Scientist: Which surface does this nanobody cover on its target, an AP2/ERF domain-containing protein from Bacteroidota?

The target sequence is: MEKKGRPATKPPTLKEGFYLEVRSKGSSTGVKIRRDTKAEMEFAVRQYEKSKTVTYLGEVKAGRWVDGKNAGKKT

The starting binder is: QVQLQESGGGLVQAGGSLRLSCAGSGRTDSIGTWAWFRQAPGKEREFVSSIYVKINFIVYRDSVKGRFTIARDNAANAVYLQMNSLKPEDTAVYYCAARLRGSDEYYWGQGTQVTVSS

Here is the predicted structure of the unmutated complex.
Amino acid sequence: MEKKGRPATKPPTLKEGFYLEVRSKGSSTGVKIRRDTKAEMEFAVRQYEKSKTVTYLGEVKAGRWVDGKNAGKKT
Amino acid sequence: QVQLQESGGGLVQAGGSLRLSCAGSGRTDSIGTWAWFRQAPGKEREFVSSIYVKINFIVYRDSVKGRFTIARDNAANAVYLQMNSLKPEDTAVYYCAARLRGSDEYYWGQGTQVTVSS
């Protein structure tokens, strides 16, 4: 798509880091949780999966999802 | 109860590739994490890679990142470790391990020998 002029604002890009969605069992909506490092994300996954439904959304680098459920997408 | 059976080990020259397989049996639907560990003679068992199943969250030991790939096959209740660009320091017995969801304890396979010659 050819870009003619810039929008007044860009949508905020997500902060770089690791993202997890956490939902109560049976809920269709959840909360997005962010961690700085993979080790911290691994700890979060282990804790939340004990009682919640978790979905690994991915790592965000330079405005893009580099792995996880959203891999290849722009933020 | 979970039983694990590794296969695919062997002798390979440095720079070569091997693919390890681990088949699970028993109550495999309760497995939350599949993992690979390795142990060289006279050394402590060390973590290699893991995959958190339903969410496909993957962790690698730093020294194997970019060379090893873990993958899971839901239909076969199995996990694989593709090992490329092998080095002599990768020589070890490789163990498949599985952990039930919410648990900190691993079930272990018997191990498969990987030997990388220079």

Colleague: It covers a helix bearing target K38, M41, E42, V45, R46, E49 and K50, and a neighbouring strand with V54 and Y56. Binder Y52, I55 and F57 in CDR2 rest on this patch, while R99 and D104 in CDR3 meet target R46. Numbering is sequential along each chain. All structures and effects of swaps are computed rather than measured.

Scientist: With the starting binder as the reference, does R99S/G102Y improve or worsen binding?

Colleague: It greatly worsens predicted binding. Binder R99 lies against target R46 despite their like charges, and G102 grazes target E49 and K50. Serine shortens one side chain and tyrosine adds bulk nearby, but the variant has no reliable placement, and neither swap can be singled out.

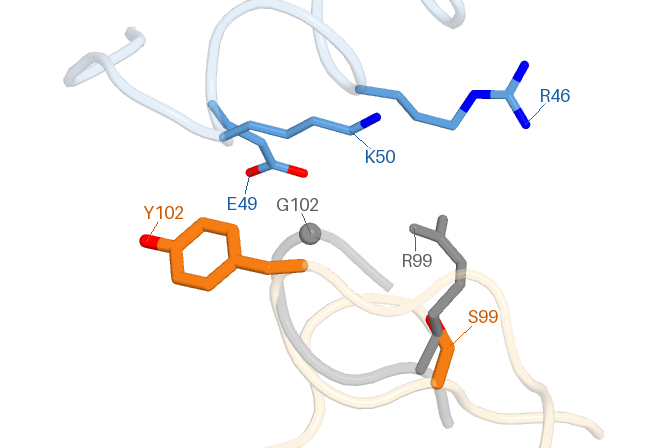
R99S/G102Y is shown by target R46, E49 and K50, with old side chains gray, new ones orange and target residues blue. Here and below, any dashes link polar atoms that lie close in one sampled model; some don't hold up in repeat predictions, and the text doesn't count them.

Scientist: Is I55N/R99K likely to hurt the interaction?

Colleague: Yes, it is predicted to hurt badly. Binder I55 sits against target V45, V54 and Y56, a hydrophobic patch that probably suits polar asparagine poorly. Lysine keeps the charge of binder R99 but lacks its flat guanidinium group. No dependable complex emerges.

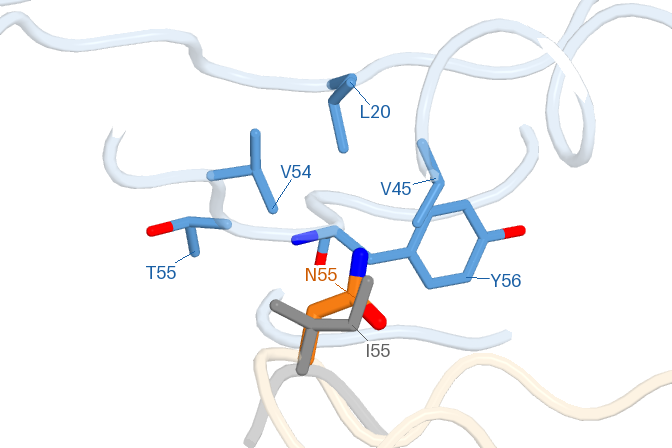
I55N is overlaid on the reference pose near target V45, V54 and Y56.

Scientist: Would you keep I55M/F57L or drop it?

Colleague: Drop it; modelled binding suffers heavily. The ring of binder F57 spans target K38, M41, E42 and Y56, bridging helix and strand. Both replacements are hydrophobic, yet the binder's position becomes uncertain, suggesting that shape matters too.

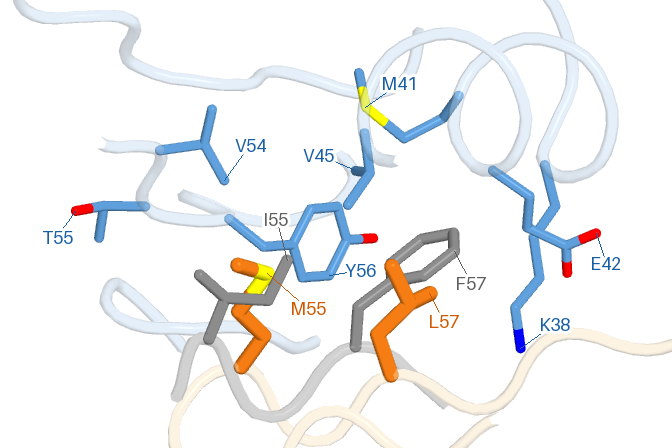
I55M/F57L appears with target K38, M41, E42, V45, V54 and Y56.

Scientist: Does F57N/G102V bind less well than the reference?

Colleague: Yes, far less well in the prediction. A small amide probably cannot cover the surface under the binder's F57 ring, and valine may restrict CDR3 where glycine allows flexibility. The new contacts cannot be read with confidence.

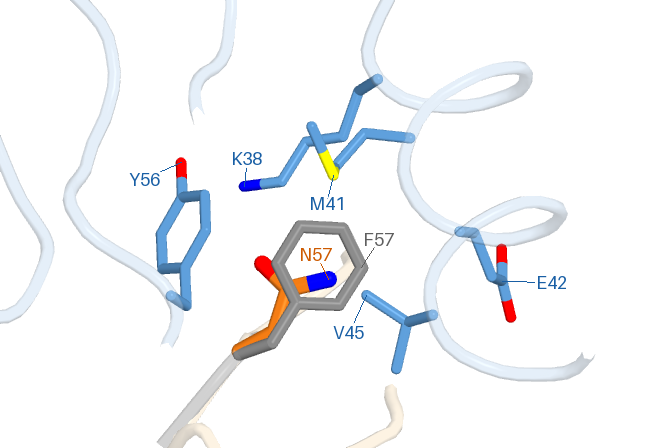
F57N is overlaid on the reference pose near target K38, M41, E42 and Y56.

Scientist: Y52N/I55Y and the reference bind about equally: true or false?

Colleague: False; the variant is expected to bind far worse. Binder Y52 hydrogen-bonds to target E42 and leans on V45 and R46. Asparagine probably falls short of them, while tyrosine may crowd the space of binder I55, though no trustworthy pose confirms either idea.

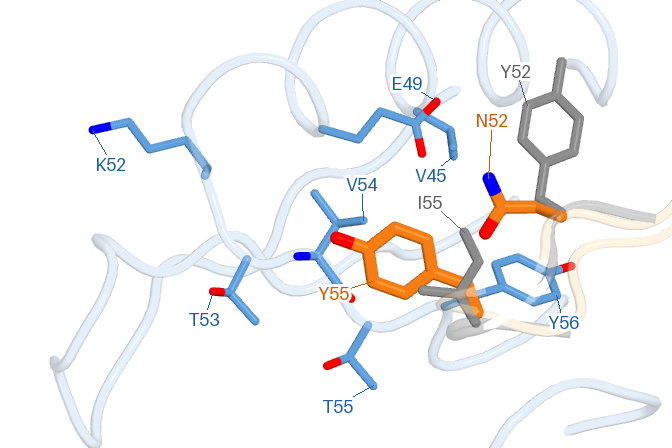
Y52N/I55Y is overlaid on the reference pose near target V45, E49, V54 and Y56.

Scientist: Does G102S/S103A improve or worsen binding?

Colleague: Neither; it is predicted to be neutral. Binder G102 only brushes target E49 and K50, as S103 does target R46. Their small replacements make no lasting contact, so little seems to be at stake. The starting binder remains the reference.

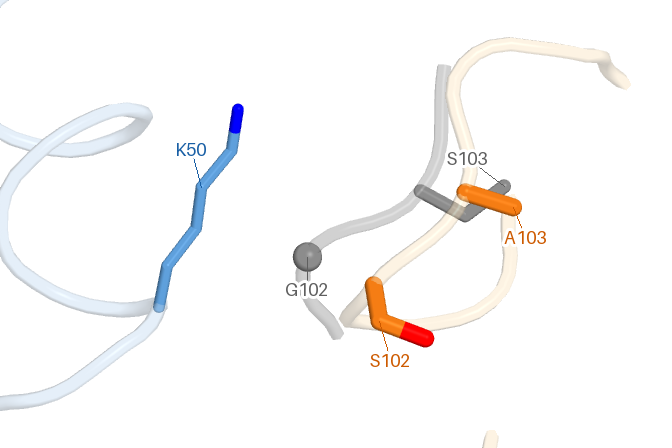
G102S/S103A appears with target K50.

Scientist: Is I55T/R101H likely to hurt?

Colleague: Yes, computed binding falls steeply. Binder R101 has no stable partner here, which casts suspicion on I55T without isolating it. Threonine keeps isoleucine's branching but is smaller and would bring a hydroxyl toward target V45 and V54. The variant finds no clear placement.

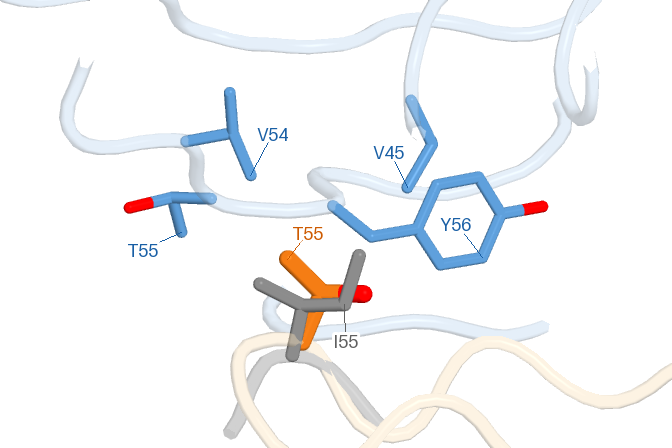
I55T is overlaid on the reference pose near target V45, V54 and Y56.

Scientist: Keep or drop Y52K/S103E?

Colleague: Drop it; predicted binding is far weaker. Lysine might seem to complement target E42, and glutamate target R46, but no convincing complex forms. Matching charges may not repay the loss of the binder's Y52 ring and its hydrogen bond.

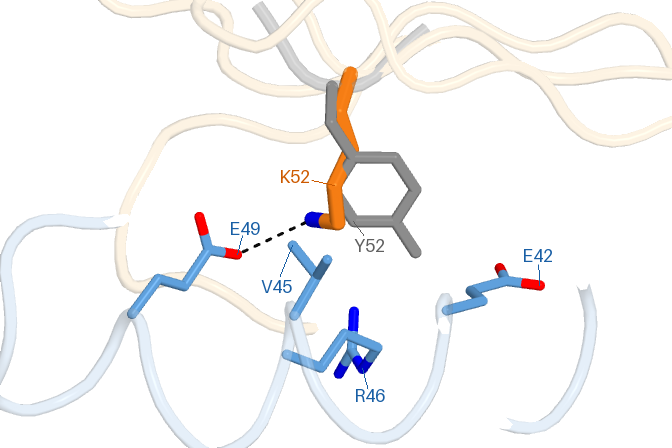
Y52K appears with target E42, V45, R46 and E49.

Scientist: Does S103I/D104L bind less well than the reference?

Colleague: Yes, much less well as modelled. Binder D104 forms a salt bridge with target R46, which leucine cannot make. The new pose is uncertain, but two hydrophobic side chains are plausibly poor neighbours for that arginine.

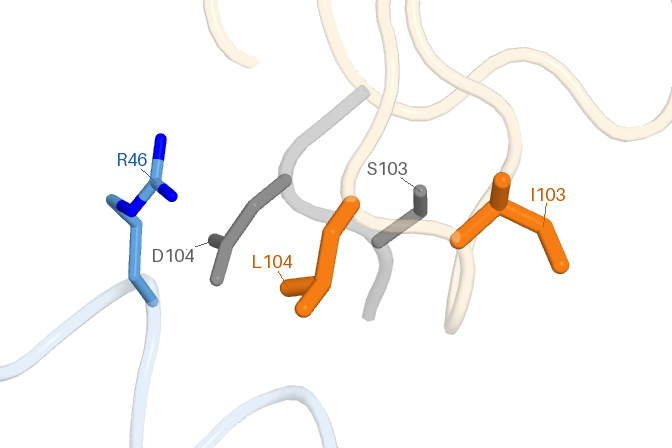
S103I/D104L is overlaid on the reference pose near target R46.

Scientist: S30G/G32A binds about as well as the reference: true or false?

Colleague: False; it is predicted to bind better. Neither CDR1 position holds a target contact beforehand, and afterward A32 only skims target E49. However, binder Y52 and Y106 both gain hydrogen bonds to target R46, so the swaps may act indirectly, by adjusting the loops. Both carry forward into the new reference.

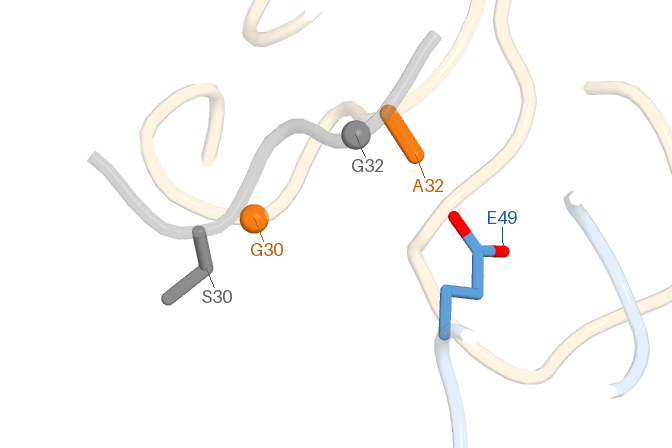
S30G/G32A appears with target E49.

Scientist: On that reference, does I55M/F57E improve or worsen binding?

Colleague: It sharply worsens expected binding. Glutamate could in principle pair with target K38, but it removes the ring and would bring negative charge near target E42. Methionine also changes the shape facing the hydrophobic patch. There is no reliable pose to check.

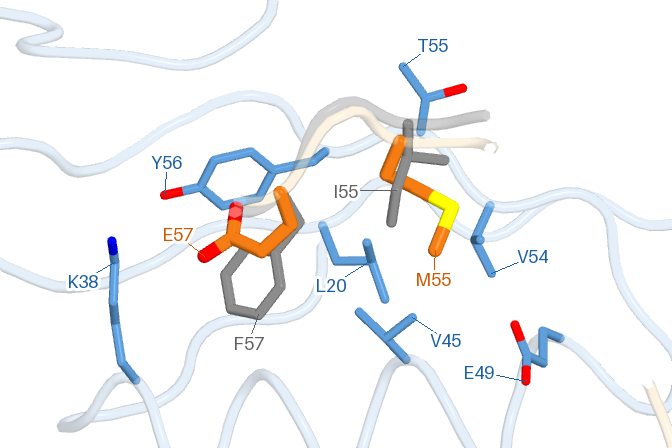
I55M/F57E is overlaid on the reference pose near target K38, V45, V54 and Y56.

Scientist: Is F57L/Y106F likely to hurt?

Colleague: Yes, predicted binding is worse. Leucine still touches target E42 and Y56 but loses K38 and M41, and phenylalanine lacks the hydroxyl that bonds to target R46. Binder R101 also leaves target E49. Binder V59 settles against target K38 and E42, apparently without making up the difference.

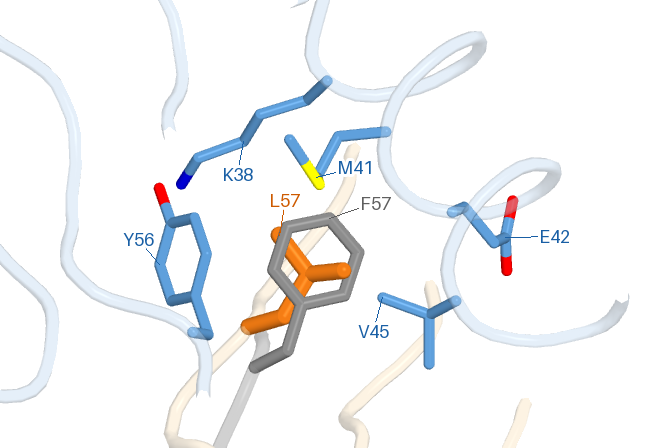
F57L appears with target K38, M41, E42 and Y56.

Scientist: Would you keep N56G/R99Q?

Colleague: No, drop it; computed binding suffers greatly. In this reference, binder R99 also forms a salt bridge with target E49, which neutral glutamine cannot keep. Binder N56 hardly meets target Y56, though glycine could loosen CDR2. Where the variant sits is unclear.

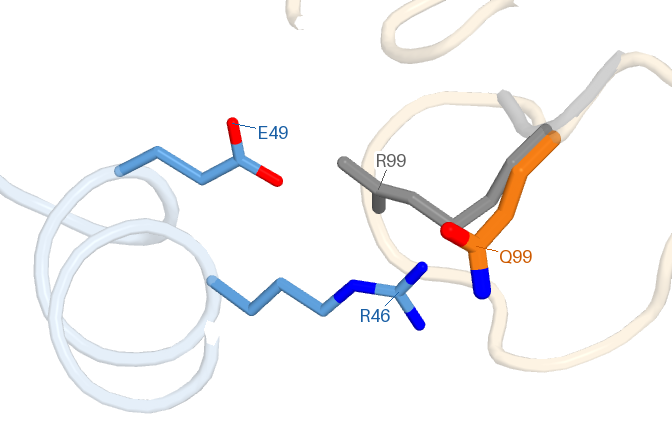
R99Q is overlaid on the reference pose near target R46 and E49.

Scientist: Does R99T/R101Q bind less well than the reference?

Colleague: Yes, it is predicted to bind far less well. Both binder arginines meet target E49, R99 through its salt bridge and R101 by lying against it. This trial removes both positive charges, which may explain why no credible pose remains.

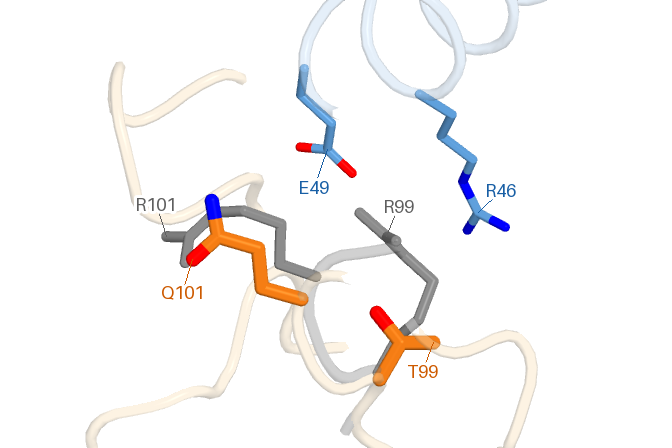
R99T/R101Q is overlaid on the reference pose near target R46 and E49.

Scientist: W34M/E105D and the reference bind about equally: true or false?

Colleague: False; modelled binding is far better. Neither binder position, 34 in CDR1 or 105 in CDR3, steadily touches the target before or after. Elsewhere, binder V59 gains contact with target K38, and R101 hydrogen-bonds to the backbone of target E49. The smaller side chains may let the loops settle differently, but contacts alone do not explain so large a gain. The pair carries forward.

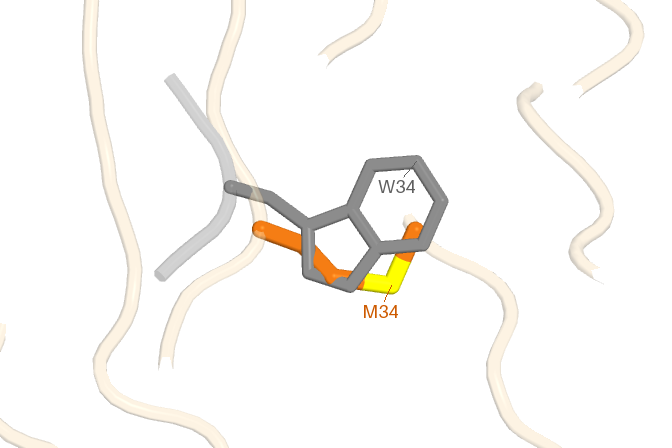
W34M is shown with no target residue close enough to draw.

Scientist: Does T33S/F57L improve or worsen binding from there?

Colleague: It worsens predicted binding by a wide margin. Binder position 33 has no steady contact either way, while leucine retains target K38 and Y56 but loses M41 and E42. Binder Y52 and R101 lose their hydrogen bonds to target R46 and E49 respectively, and I55 leaves target V54. New links from binder S50 to target E42 and binder D104 to target K50 suggest a shifted fit.

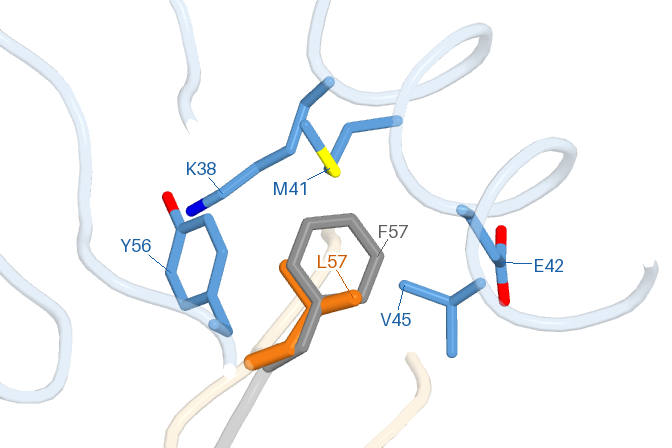
F57L appears with target K38, M41, E42, V45 and Y56.

Scientist: Which design is best overall?

Colleague: The one carrying S30G/G32A/W34M/E105D, with a confidently modelled interface and far better predicted binding than the start.

Its sequence is: QVQLQESGGGLVQAGGSLRLSCAGSGRTDGIATMAWFRQAPGKEREFVSSIYVKINFIVYRDSVKGRFTIARDNAANAVYLQMNSLKPEDTAVYYCAARLRGSDDYYWGQGTQVTVSS

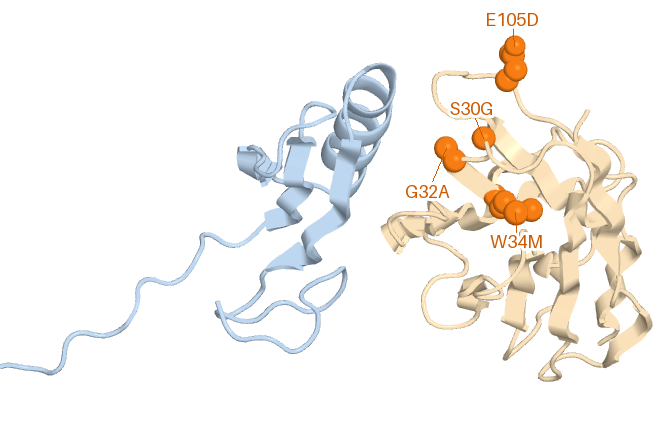
The final complex shows the target in pale blue and the binder in pale orange, with side chains changed by S30G/G32A/W34M/E105D as orange spheres.

Scientist: What does this target want from a binder?

Colleague: The predictions favor a closely fitted CDR2: tyrosine at 52 bonding to target E42 and R46, isoleucine at 55 on target V45, V54 and Y56, and phenylalanine at 57 between helix and strand. Binder V59 and the backbone of I58 hold target K38. In CDR3, they favor arginines at 99 and 101 for target E49, with aspartate at 104 and a tyrosine hydroxyl at 106 for target R46.

They disfavor shrinking, reshaping or adding charge to the CDR2 anchors, and stripping CDR3 of those polar partners. The predicted gains come from modest changes around the contacting residues. Because every trial pairs its swaps, each single-position preference remains an inference.